User: On this tail protein, a lone phenylalanine sits on a helix in the middle of the patch where a 94-residue minibinder docks. What surrounds it, and what does the binder set against it? These are the two sequences I have.
Target, tail protein: MIGTLGDVAFEVSTDKVLTFQSLRRAGKARYQKHDVISTKPVLEFVGDDLDEIPLTIRLDATKGVNVIGEITRLRDYKTNGERLTLIMGGNVLGDFVIESADDTWERVTNRGQPIVASVSLSLIESVI
Starting binder: SNRKAIFNVIRRKMRETLNNPDLLQAILDLVDELKDAFEEAEEEGLSIDEFIDIAEDILDDAYDEGLESDMSEDDKTLFFFSLIMILAKLRRLQ

Predicted starting complex, target first:
Amino acid sequence: MIGTLGDVAFEVSTDKVLTFQSLRRAGKARYQKHDVISTKPVLEFVGDDLDEIPLTIRLDATKGVNVIGEITRLRDYKTNGERLTLIMGGNVLGDFVIESADDTWERVTNRGQPIVASVSLSLIESVI
Amino acid sequence: SNRKAIFNVIRRKMRETLNNPDLLQAILDLVDELKDAFEEAEEEGLSIDEFIDIAEDILDDAYDEGLESDMSEDDKTLFFFSLIMILAKLRRLQ
Repeated sequence: MIGTLGDVAFEVSTDKVLTFQSLRRAGKARYQKHDVISTKPVLEFVGDDLDEIPLTIRLDATKGVNVIGEITRLRDYKTNGERLTLIMGGNVLGDFVIESADDTWERVTNRGQPIVASVSLSLIESVI
Repeated sequence: SNRKAIFNVIRRKMRETLNNPDLLQAILDLVDELKDAFEEAEEEGLSIDEFIDIAEDILDDAYDEGLESDMSEDDKTLFFFSLIMILAKLRRLQ
């Protein structure tokens, strides 16, 4: 499935997007602070929320992707706080801001250029 | 103040997001199951943190069912991303 986050195109696969255990670990980290404080007050839900969502994308130069260029664009989007539309397979999933972006270079050329990189994103849904 | 309102927010988001009506219905049925679990947790006097643990187990089971399903790979990807979005919204109750 082809996805886009703003102008950045990526390929999405079931095994790369959806490590449900990774989402559970992120939630457990939040809990550590609340557990120490003991009880959380009853919260009233009020309409529009900011959603935090992990997304891992794969950038592959053998598929015509400029891997360094796309990593740089993602880094610029995060720095600028840009509001980006996430689309996957023609489904508009919402507008998001990049909270964090961690790139891992899985294959490099003998000149140190990345051929394949994974980018682990933390996205916050931005609503109007 | 009505914490059950989050389930209406989730339903609305899913309807606006998912184009495939069969996938959408599967997600809405799951949201209804989560709402029922929330109501049971309230009746038992459980905390929000305890409900979220139950919801995570329900979503984990749904993930396993989706893996074994006949859905296309594209529909499975959207189904699993929907589970992540639902859990993220439920965690806002904490």

Advisor: That residue is the target's Phe20. Leu23 lies near it, with Arg24 and Lys28 further along the helix. Beside the helix are strands offering Met1, Val12, Ile53, Leu55, Met88 and Leu93, so the patch is greasy with a positively charged edge. In the starting design, binder helix 3 sets Leu59 and Tyr63 against Phe20 and points Glu56, Asp57 and Asp60 at the basic residues. Helix 4 adds Thr77, Leu78, Phe81, Ile84 and Leu87. Everything here, poses and binding verdicts alike, is computed from predicted structures; nothing has been measured.

User: Suppose someone swaps in T17F on helix 1 and I84A on helix 4. Is that an upgrade for binding?

Advisor: No, a predicted downgrade, so the starting design remains the running best. Phe17 still packs on the target's Leu93, as Thr17 does, but the neighbouring Lys13 loses its hydrogen bond to the Leu93 backbone. Ile84 packs on Leu23 and Pro54; Ala84 reaches only Thr19. The smaller side chain probably leaves greasy surface uncovered, though the pair can't be separated.

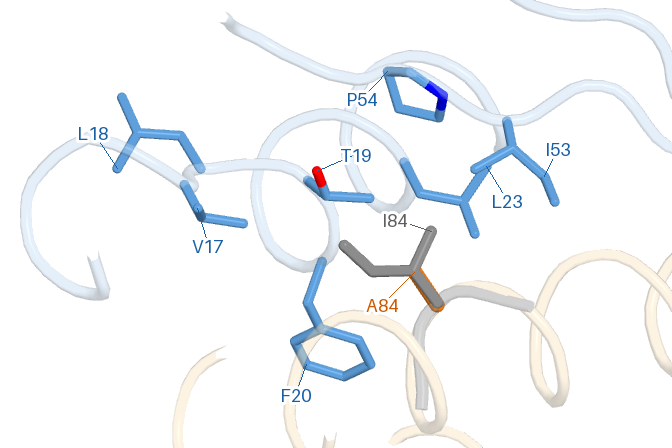
Close-up of I84A on the binder, with the old side chain in gray, the new one in orange and target residues including Leu23, Ile53 and Pro54 in blue. Only one of the repeated predictions is pictured each time, with dashes for its possible hydrogen bonds; only those that persist from model to model count as bonds in the text.

User: Does D57Q on helix 3 with E73R on helix 4 help or hurt?

Advisor: Neither, by prediction: the candidate ranks about level with the running best and isn't carried forward. Asp57 forms a salt bridge with the target's Arg24, and neutral Gln57 has no steady contact. Glu56 also loses its salt bridge with Arg24. In exchange, Arg73 packs on Thr14, where Glu73 touches nothing steadily, and Tyr63 and Ile84 gain contacts with Gln21 and Ile53. The gains may offset the lost charge pairing.

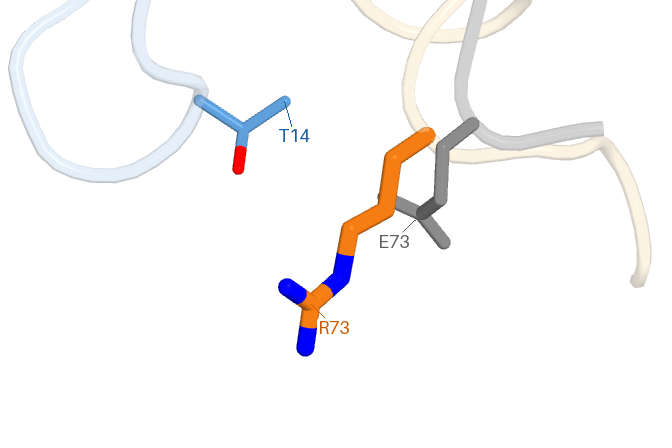
Close-up of E73R on the binder beside the target's Thr14.

User: A basic question: what do F80P and R91M, both on helix 4, do to affinity for the target?

Advisor: They reduce it, according to the prediction, and the running best stands. Phe80 has no steady contact, and Pro80 only grazes Leu18, Phe20 and Leu23. Arg91 hydrogen-bonds to the Leu23 backbone and packs on Gly27; Met91 moves over to Lys28 and Tyr31. The whole pose shifts, and Glu56 and Asp57 lose their salt bridges with Arg24. Proline fits poorly inside a helix, which may contribute to the shift.

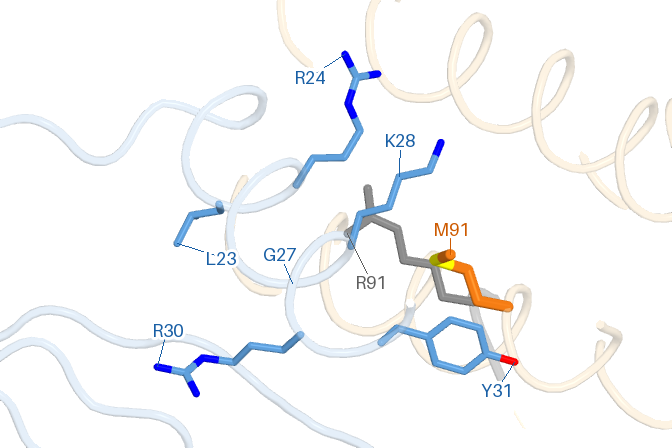
Close-up of R91M on the binder, with the target's Leu23, Gly27, Lys28 and Tyr31 among the residues drawn.

User: Should the variant with A5E on helix 1 and T77I on helix 4 be considered a downgrade from the running best?

Advisor: No, a predicted upgrade, and both substitutions are carried forward. Residue 5 has no steady target contact as either alanine or glutamate. Thr77 packs on Met1 and Val12 and hydrogen-bonds to Thr14. Ile77 gives up that bond but packs on Met1, Val12, Ser13 and Thr14. A larger, fully nonpolar side chain plausibly suits this greasy spot better, although A5E arrives alongside it.

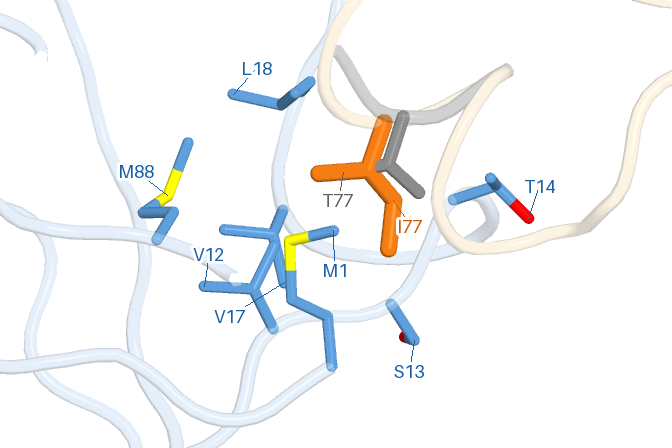
Close-up of T77I on the binder, with the target's Met1, Val12, Ser13 and Thr14 among the residues drawn.

User: Suppose I77A and L78Y now go in, side by side on helix 4. Is that an upgrade?

Advisor: No, a large downgrade by prediction, so Ile77 and Leu78 stay. Ala77 is left with only faint contact to Met1, Val12 and Met88. Tyr78 keeps Leu78's partners, Met1, Met88 and Asn91, and even adds hydrogen bonds to the backbone of Met88 and Gly90. The shrunken residue 77 probably costs packing, but the contacts don't show how much of the drop belongs to the tyrosine.

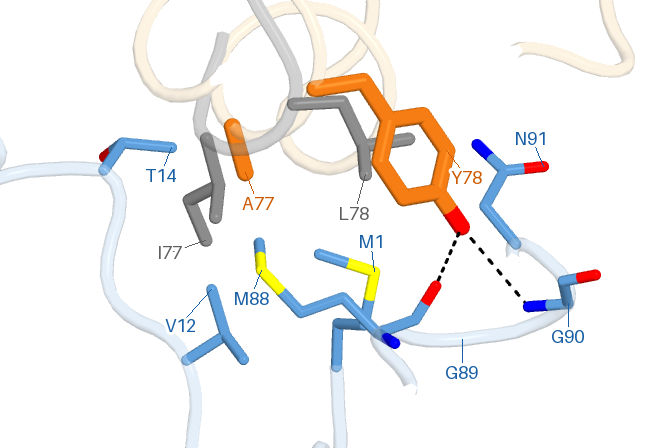
Close-up of I77A and L78Y on the binder, facing the target's Met1, Val12, Met88 and Asn91.

User: Does L83F with R91P, again on helix 4, help or hurt?

Advisor: It hurts, by prediction, and neither substitution is kept. Residue 83 packs on Phe20 whether it is leucine or phenylalanine. Arg91 loses its hydrogen bond to the Leu23 backbone and its packing on Gly27, while Pro91 rests on Leu50 instead. Proline's poor fit in a helix is a likely contributor, but the pair is not resolved.

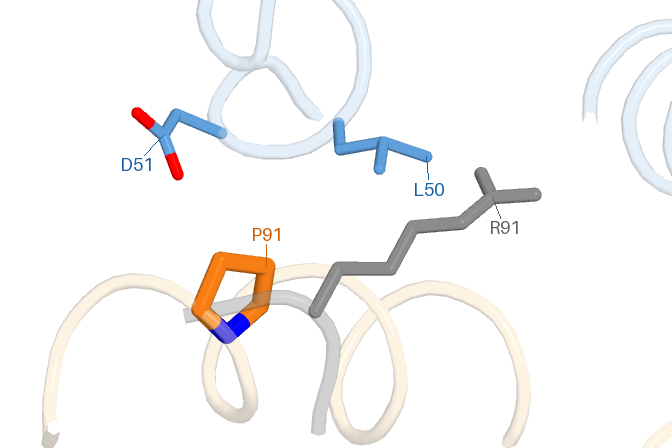
Close-up of R91P near the target's Leu50 and Asp51, with the old binder laid onto the new pose.

User: What do L59V on helix 3 and I77N on helix 4 do to affinity?

Advisor: They are predicted to reduce it, leaving the running best in place. Val59 still packs on Phe20, with less bulk than Leu59. Asn77 keeps Met1 and Val12 but drops Ser13 and Thr14. Elsewhere, Asp49 loses its contacts with Tyr31, and Asp60 no longer packs on Phe20. A polar asparagine probably sits less comfortably among nonpolar neighbours, but the valine may share the blame.

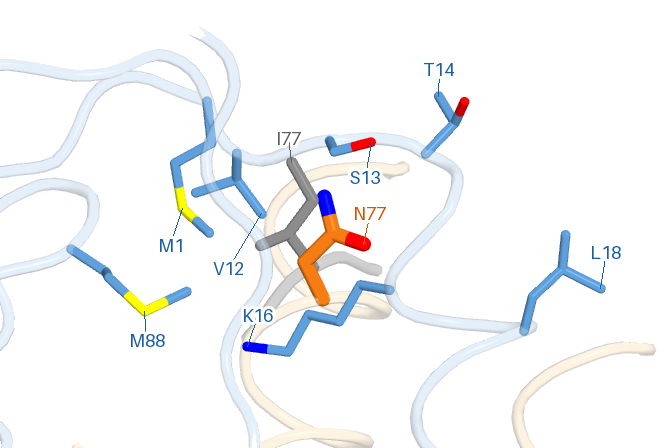
Close-up of I77N on the binder, with the target's Met1, Val12, Ser13 and Thr14 among the residues drawn.

User: Should the variant with D74R and K76H, near the start of helix 4, be considered a downgrade?

Advisor: Yes, a large one by prediction, and it is set aside. The contacts explain little of it. Arg74 still packs on Met1, as Asp74 does, and gains a hydrogen bond to the Gly89 backbone. Residue 76 just grazes Thr14 in both versions. The one listed loss is Leu78's packing on Met1; the reversed charge at 74 may matter too, but that is unproven.

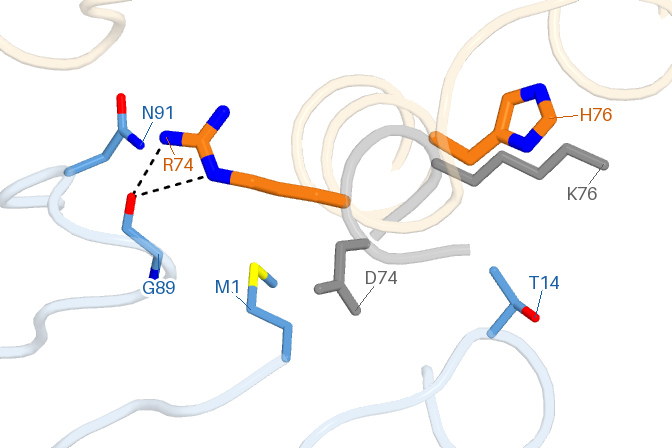
Close-up of D74R and K76H on the binder, near the target's Met1, Thr14, Gly89 and Asn91.

User: Suppose Y63R on helix 3 and L78K on helix 4 are swapped in. An upgrade?

Advisor: No, the prediction is a large downgrade, and the running best is unchanged. Arg63 still packs on Phe20. Lys78 keeps Met1 and Asn91 and hydrogen-bonds to Asn91 and the Gly89 backbone, but loses Met88. Asn19, in the loop after helix 1, also loses its contacts with Gly90 and Asn91. Putting a charge where leucine met methionines is a plausible cost, even with new hydrogen bonds.

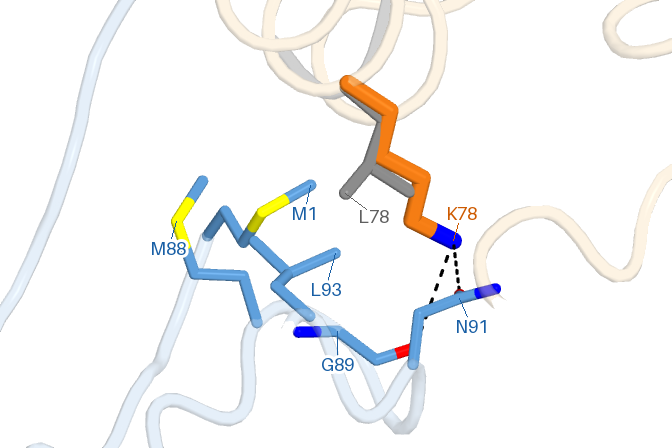
Close-up of L78K on the binder, with the target's Met1, Met88, Gly89 and Asn91 among the residues drawn.

User: Does L78D with F80K help or hurt?

Advisor: It hurts badly, by prediction, so Leu78 and Phe80 remain. Leu78 packs on Met1, Met88 and Asn91, while Phe80 only skims Thr14. With Asp78 and Lys80, the binder can't be placed on the target with confidence, so there are no new contacts to interpret. Two charges replacing two nonpolar side chains would be expected to weaken greasy packing.

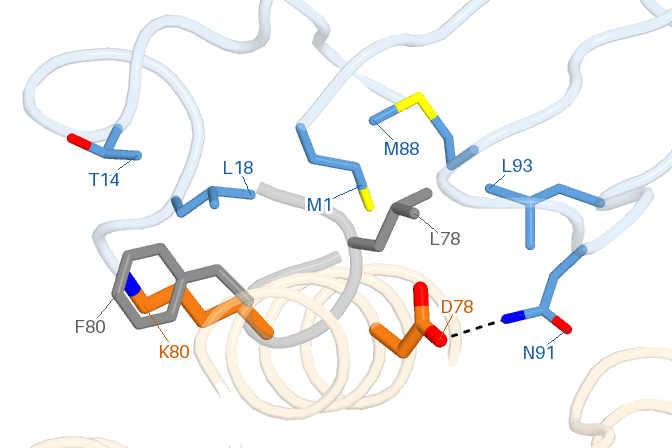
Close-up of L78D and F80K on the binder, with the target's Met1, Thr14, Met88 and Asn91 among the residues drawn.

User: What do D60N on helix 3 and L78E on helix 4 do to affinity?

Advisor: They reduce it sharply in the prediction, and neither is adopted. Asn60 swaps Asp60's salt bridge with Arg24 for simple packing and leaves Phe20. Glu78 keeps Met1 and hydrogen-bonds to Asn91 but loses Met88. Asn19 and Asp49 lose contacts as well, despite a few gains elsewhere. A charged side chain at 78 again seems a poor match for the methionines, though D60N clouds the reading.

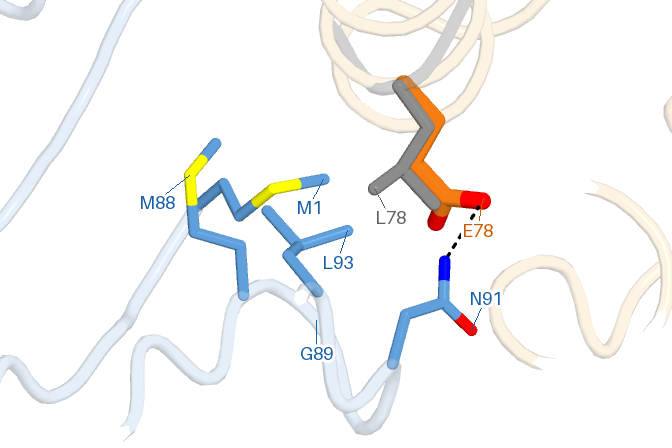
Close-up of L78E on the binder, with the target's Met1, Met88 and Asn91 among the residues drawn.

User: Should the variant with L59F on helix 3 and L87Y on helix 4 be considered a downgrade?

Advisor: No, a predicted upgrade, and both substitutions join A5E and T77I in the running best. Phe59 packs on Phe20 as Leu59 does, and Tyr87 keeps Leu87's partners, Phe20 and Leu23. Around them, Glu56 gains packing on Phe20, Tyr63 on Thr19 and Glu73 on Thr14, while Arg91 loses its bond to the Leu23 backbone. Larger aromatic rings probably cover Phe20 more fully; which one matters more is unresolved.

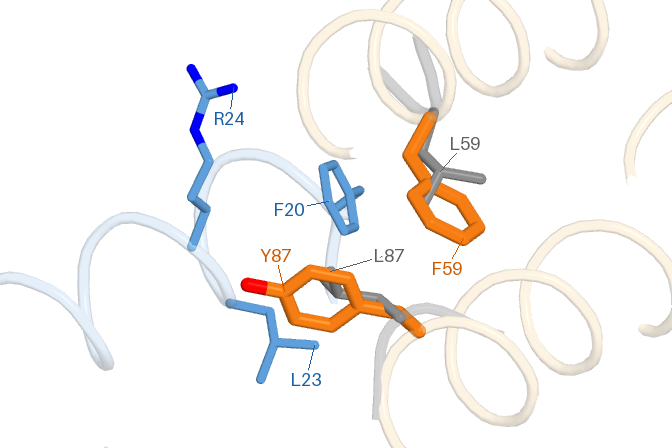
Close-up of L59F and L87Y on the binder, around the target's Phe20, Leu23 and Arg24.

User: Suppose F81L and M85E are swapped in on helix 4. An upgrade?

Advisor: No, a large predicted downgrade; Phe81 and Met85 stay. Phe81 packs on Ile53, Leu55, Leu86, Met88 and Leu93, whereas Leu81 keeps only Met88. Met85 lightly touches Ile53, Leu93 and Phe96; Glu85 instead sits close to the target's Glu125, a like charge. Lost bulk and that repulsion are both plausible causes, and they can't be told apart here.

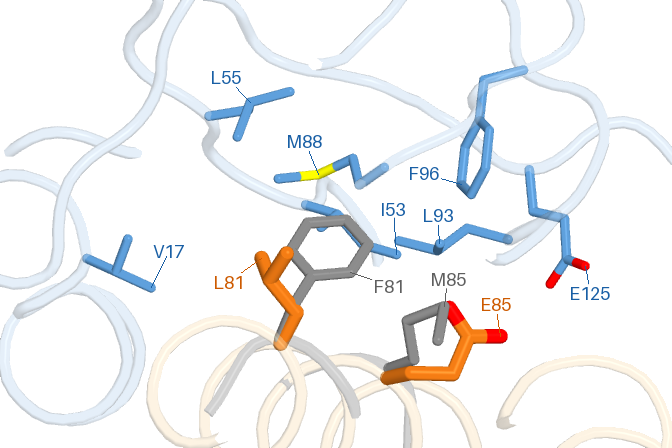
Close-up of F81L and M85E on the binder, with the target's Ile53, Leu55, Met88, Leu93 and Glu125 among the residues drawn.

User: Does D60N with Y87F help or hurt?

Advisor: Neither, in the prediction; it is a near tie, so Asp60 and Tyr87 are retained. Asn60 loses the salt bridge with Arg24 but packs on both Arg24 and Phe20. Phe87 holds Leu23 and lets go of Phe20, and Glu56 loses its packing on Phe20 and Arg24. Phe87 remains aromatic, which may be why so little changes.

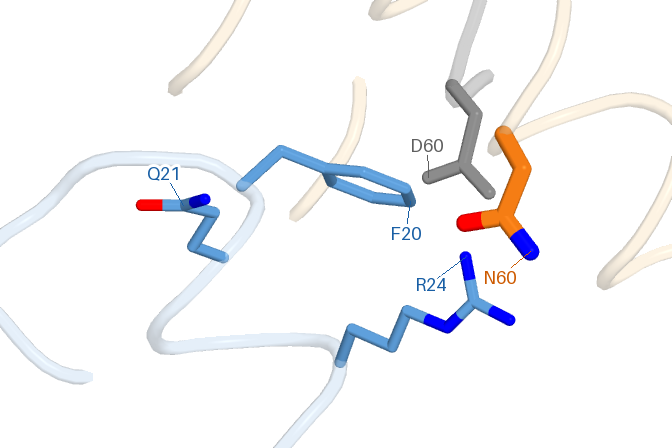
Close-up of D60N on the binder beside the target's Phe20, Gln21 and Arg24.

User: What do F59L and I77T, which return two positions to their starting residues, do to affinity?

Advisor: They lower it, by prediction, and are not carried forward. Leu59 still packs on Phe20. Thr77 regains a hydrogen bond to Thr14 and keeps Val12, but loses Ile77's packing on Met1, Ser13 and Val17. Glu73 also drops Thr14. Less nonpolar bulk at both positions is a reasonable explanation, without saying which counts more.

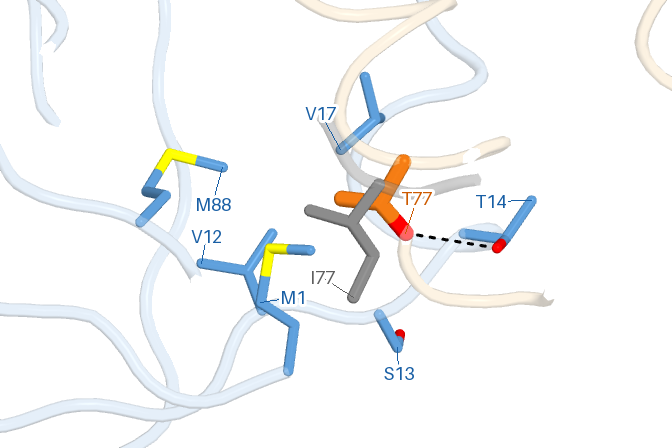
Close-up of I77T on the binder, with the target's Met1, Val12, Ser13, Thr14 and Val17 among the residues drawn.

User: Should the variant with E56D on helix 3 and L78N on helix 4 be considered a downgrade?

Advisor: Yes, a large one by prediction, and the running best holds. Asp56 keeps the negative charge, with salt bridges to Arg24 and Lys28, but loses Glu56's packing on Phe20 and Arg24. Asn78 hydrogen-bonds to Asn91 and gives up Leu78's packing on Met1 and Met88. The lost nonpolar contact at 78 is the likelier culprit, though the pair isn't separated.

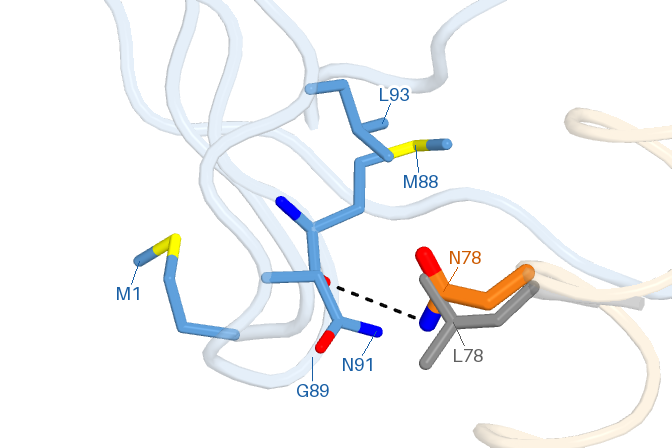
Close-up of L78N on the binder, with the target's Met1, Met88 and Asn91 among the residues drawn.

User: Which design is the overall best, then?

Advisor: The one carrying A5E, T77I, L59F and L87Y, which is predicted to bind better than the starting design.
Final binder: SNRKEIFNVIRRKMRETLNNPDLLQAILDLVDELKDAFEEAEEEGLSIDEFIDIAEDIFDDAYDEGLESDMSEDDKILFFFSLIMIYAKLRRLQ

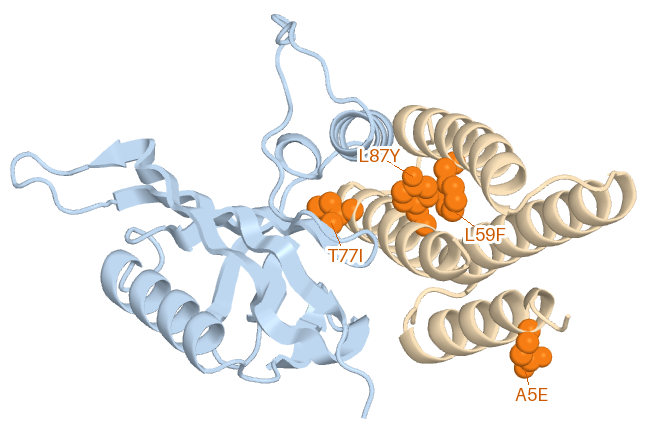
The whole final complex, target in pale blue and binder in pale orange, with the side chains that differ from the start as orange spheres.

User: What does this target want from a binder?

Advisor: The predictions favor a nonpolar face on helix 4, backed by aromatics around Phe20.

At 78, keep leucine against Met1, Met88 and Asn91. Tyrosine, lysine, aspartate, glutamate and asparagine all come with large predicted losses, though each has a partner substitution. At 77, isoleucine looks better than threonine, alanine or asparagine, again always in company. At 81, phenylalanine reaches a broad greasy pocket that leucine doesn't fill, with M85E as a confounder.

Facing Phe20 and Leu23, aromatic residues at 59 and 87 look favorable, and phenylalanine at 87 seems nearly as good as tyrosine. Ile84 is worth keeping for its nonpolar bulk, though its one test is shared with T17F.

Acids at 56, 57 and 60 suit Arg24 and Lys28, yet D57Q and D60N each appear in a near tie, so no single one of those two looks essential. Lys13 and Lys89 pair with Glu125, and Asn19 meets Gly90 and Asn91; none of these three has been varied, so their importance is untested.

What to avoid is polar or charged side chains at 78, shrinking 77, new negative charge near Glu125, and proline within helix 4. Extra hydrogen bonds don't reliably make up for lost nonpolar packing in these predictions.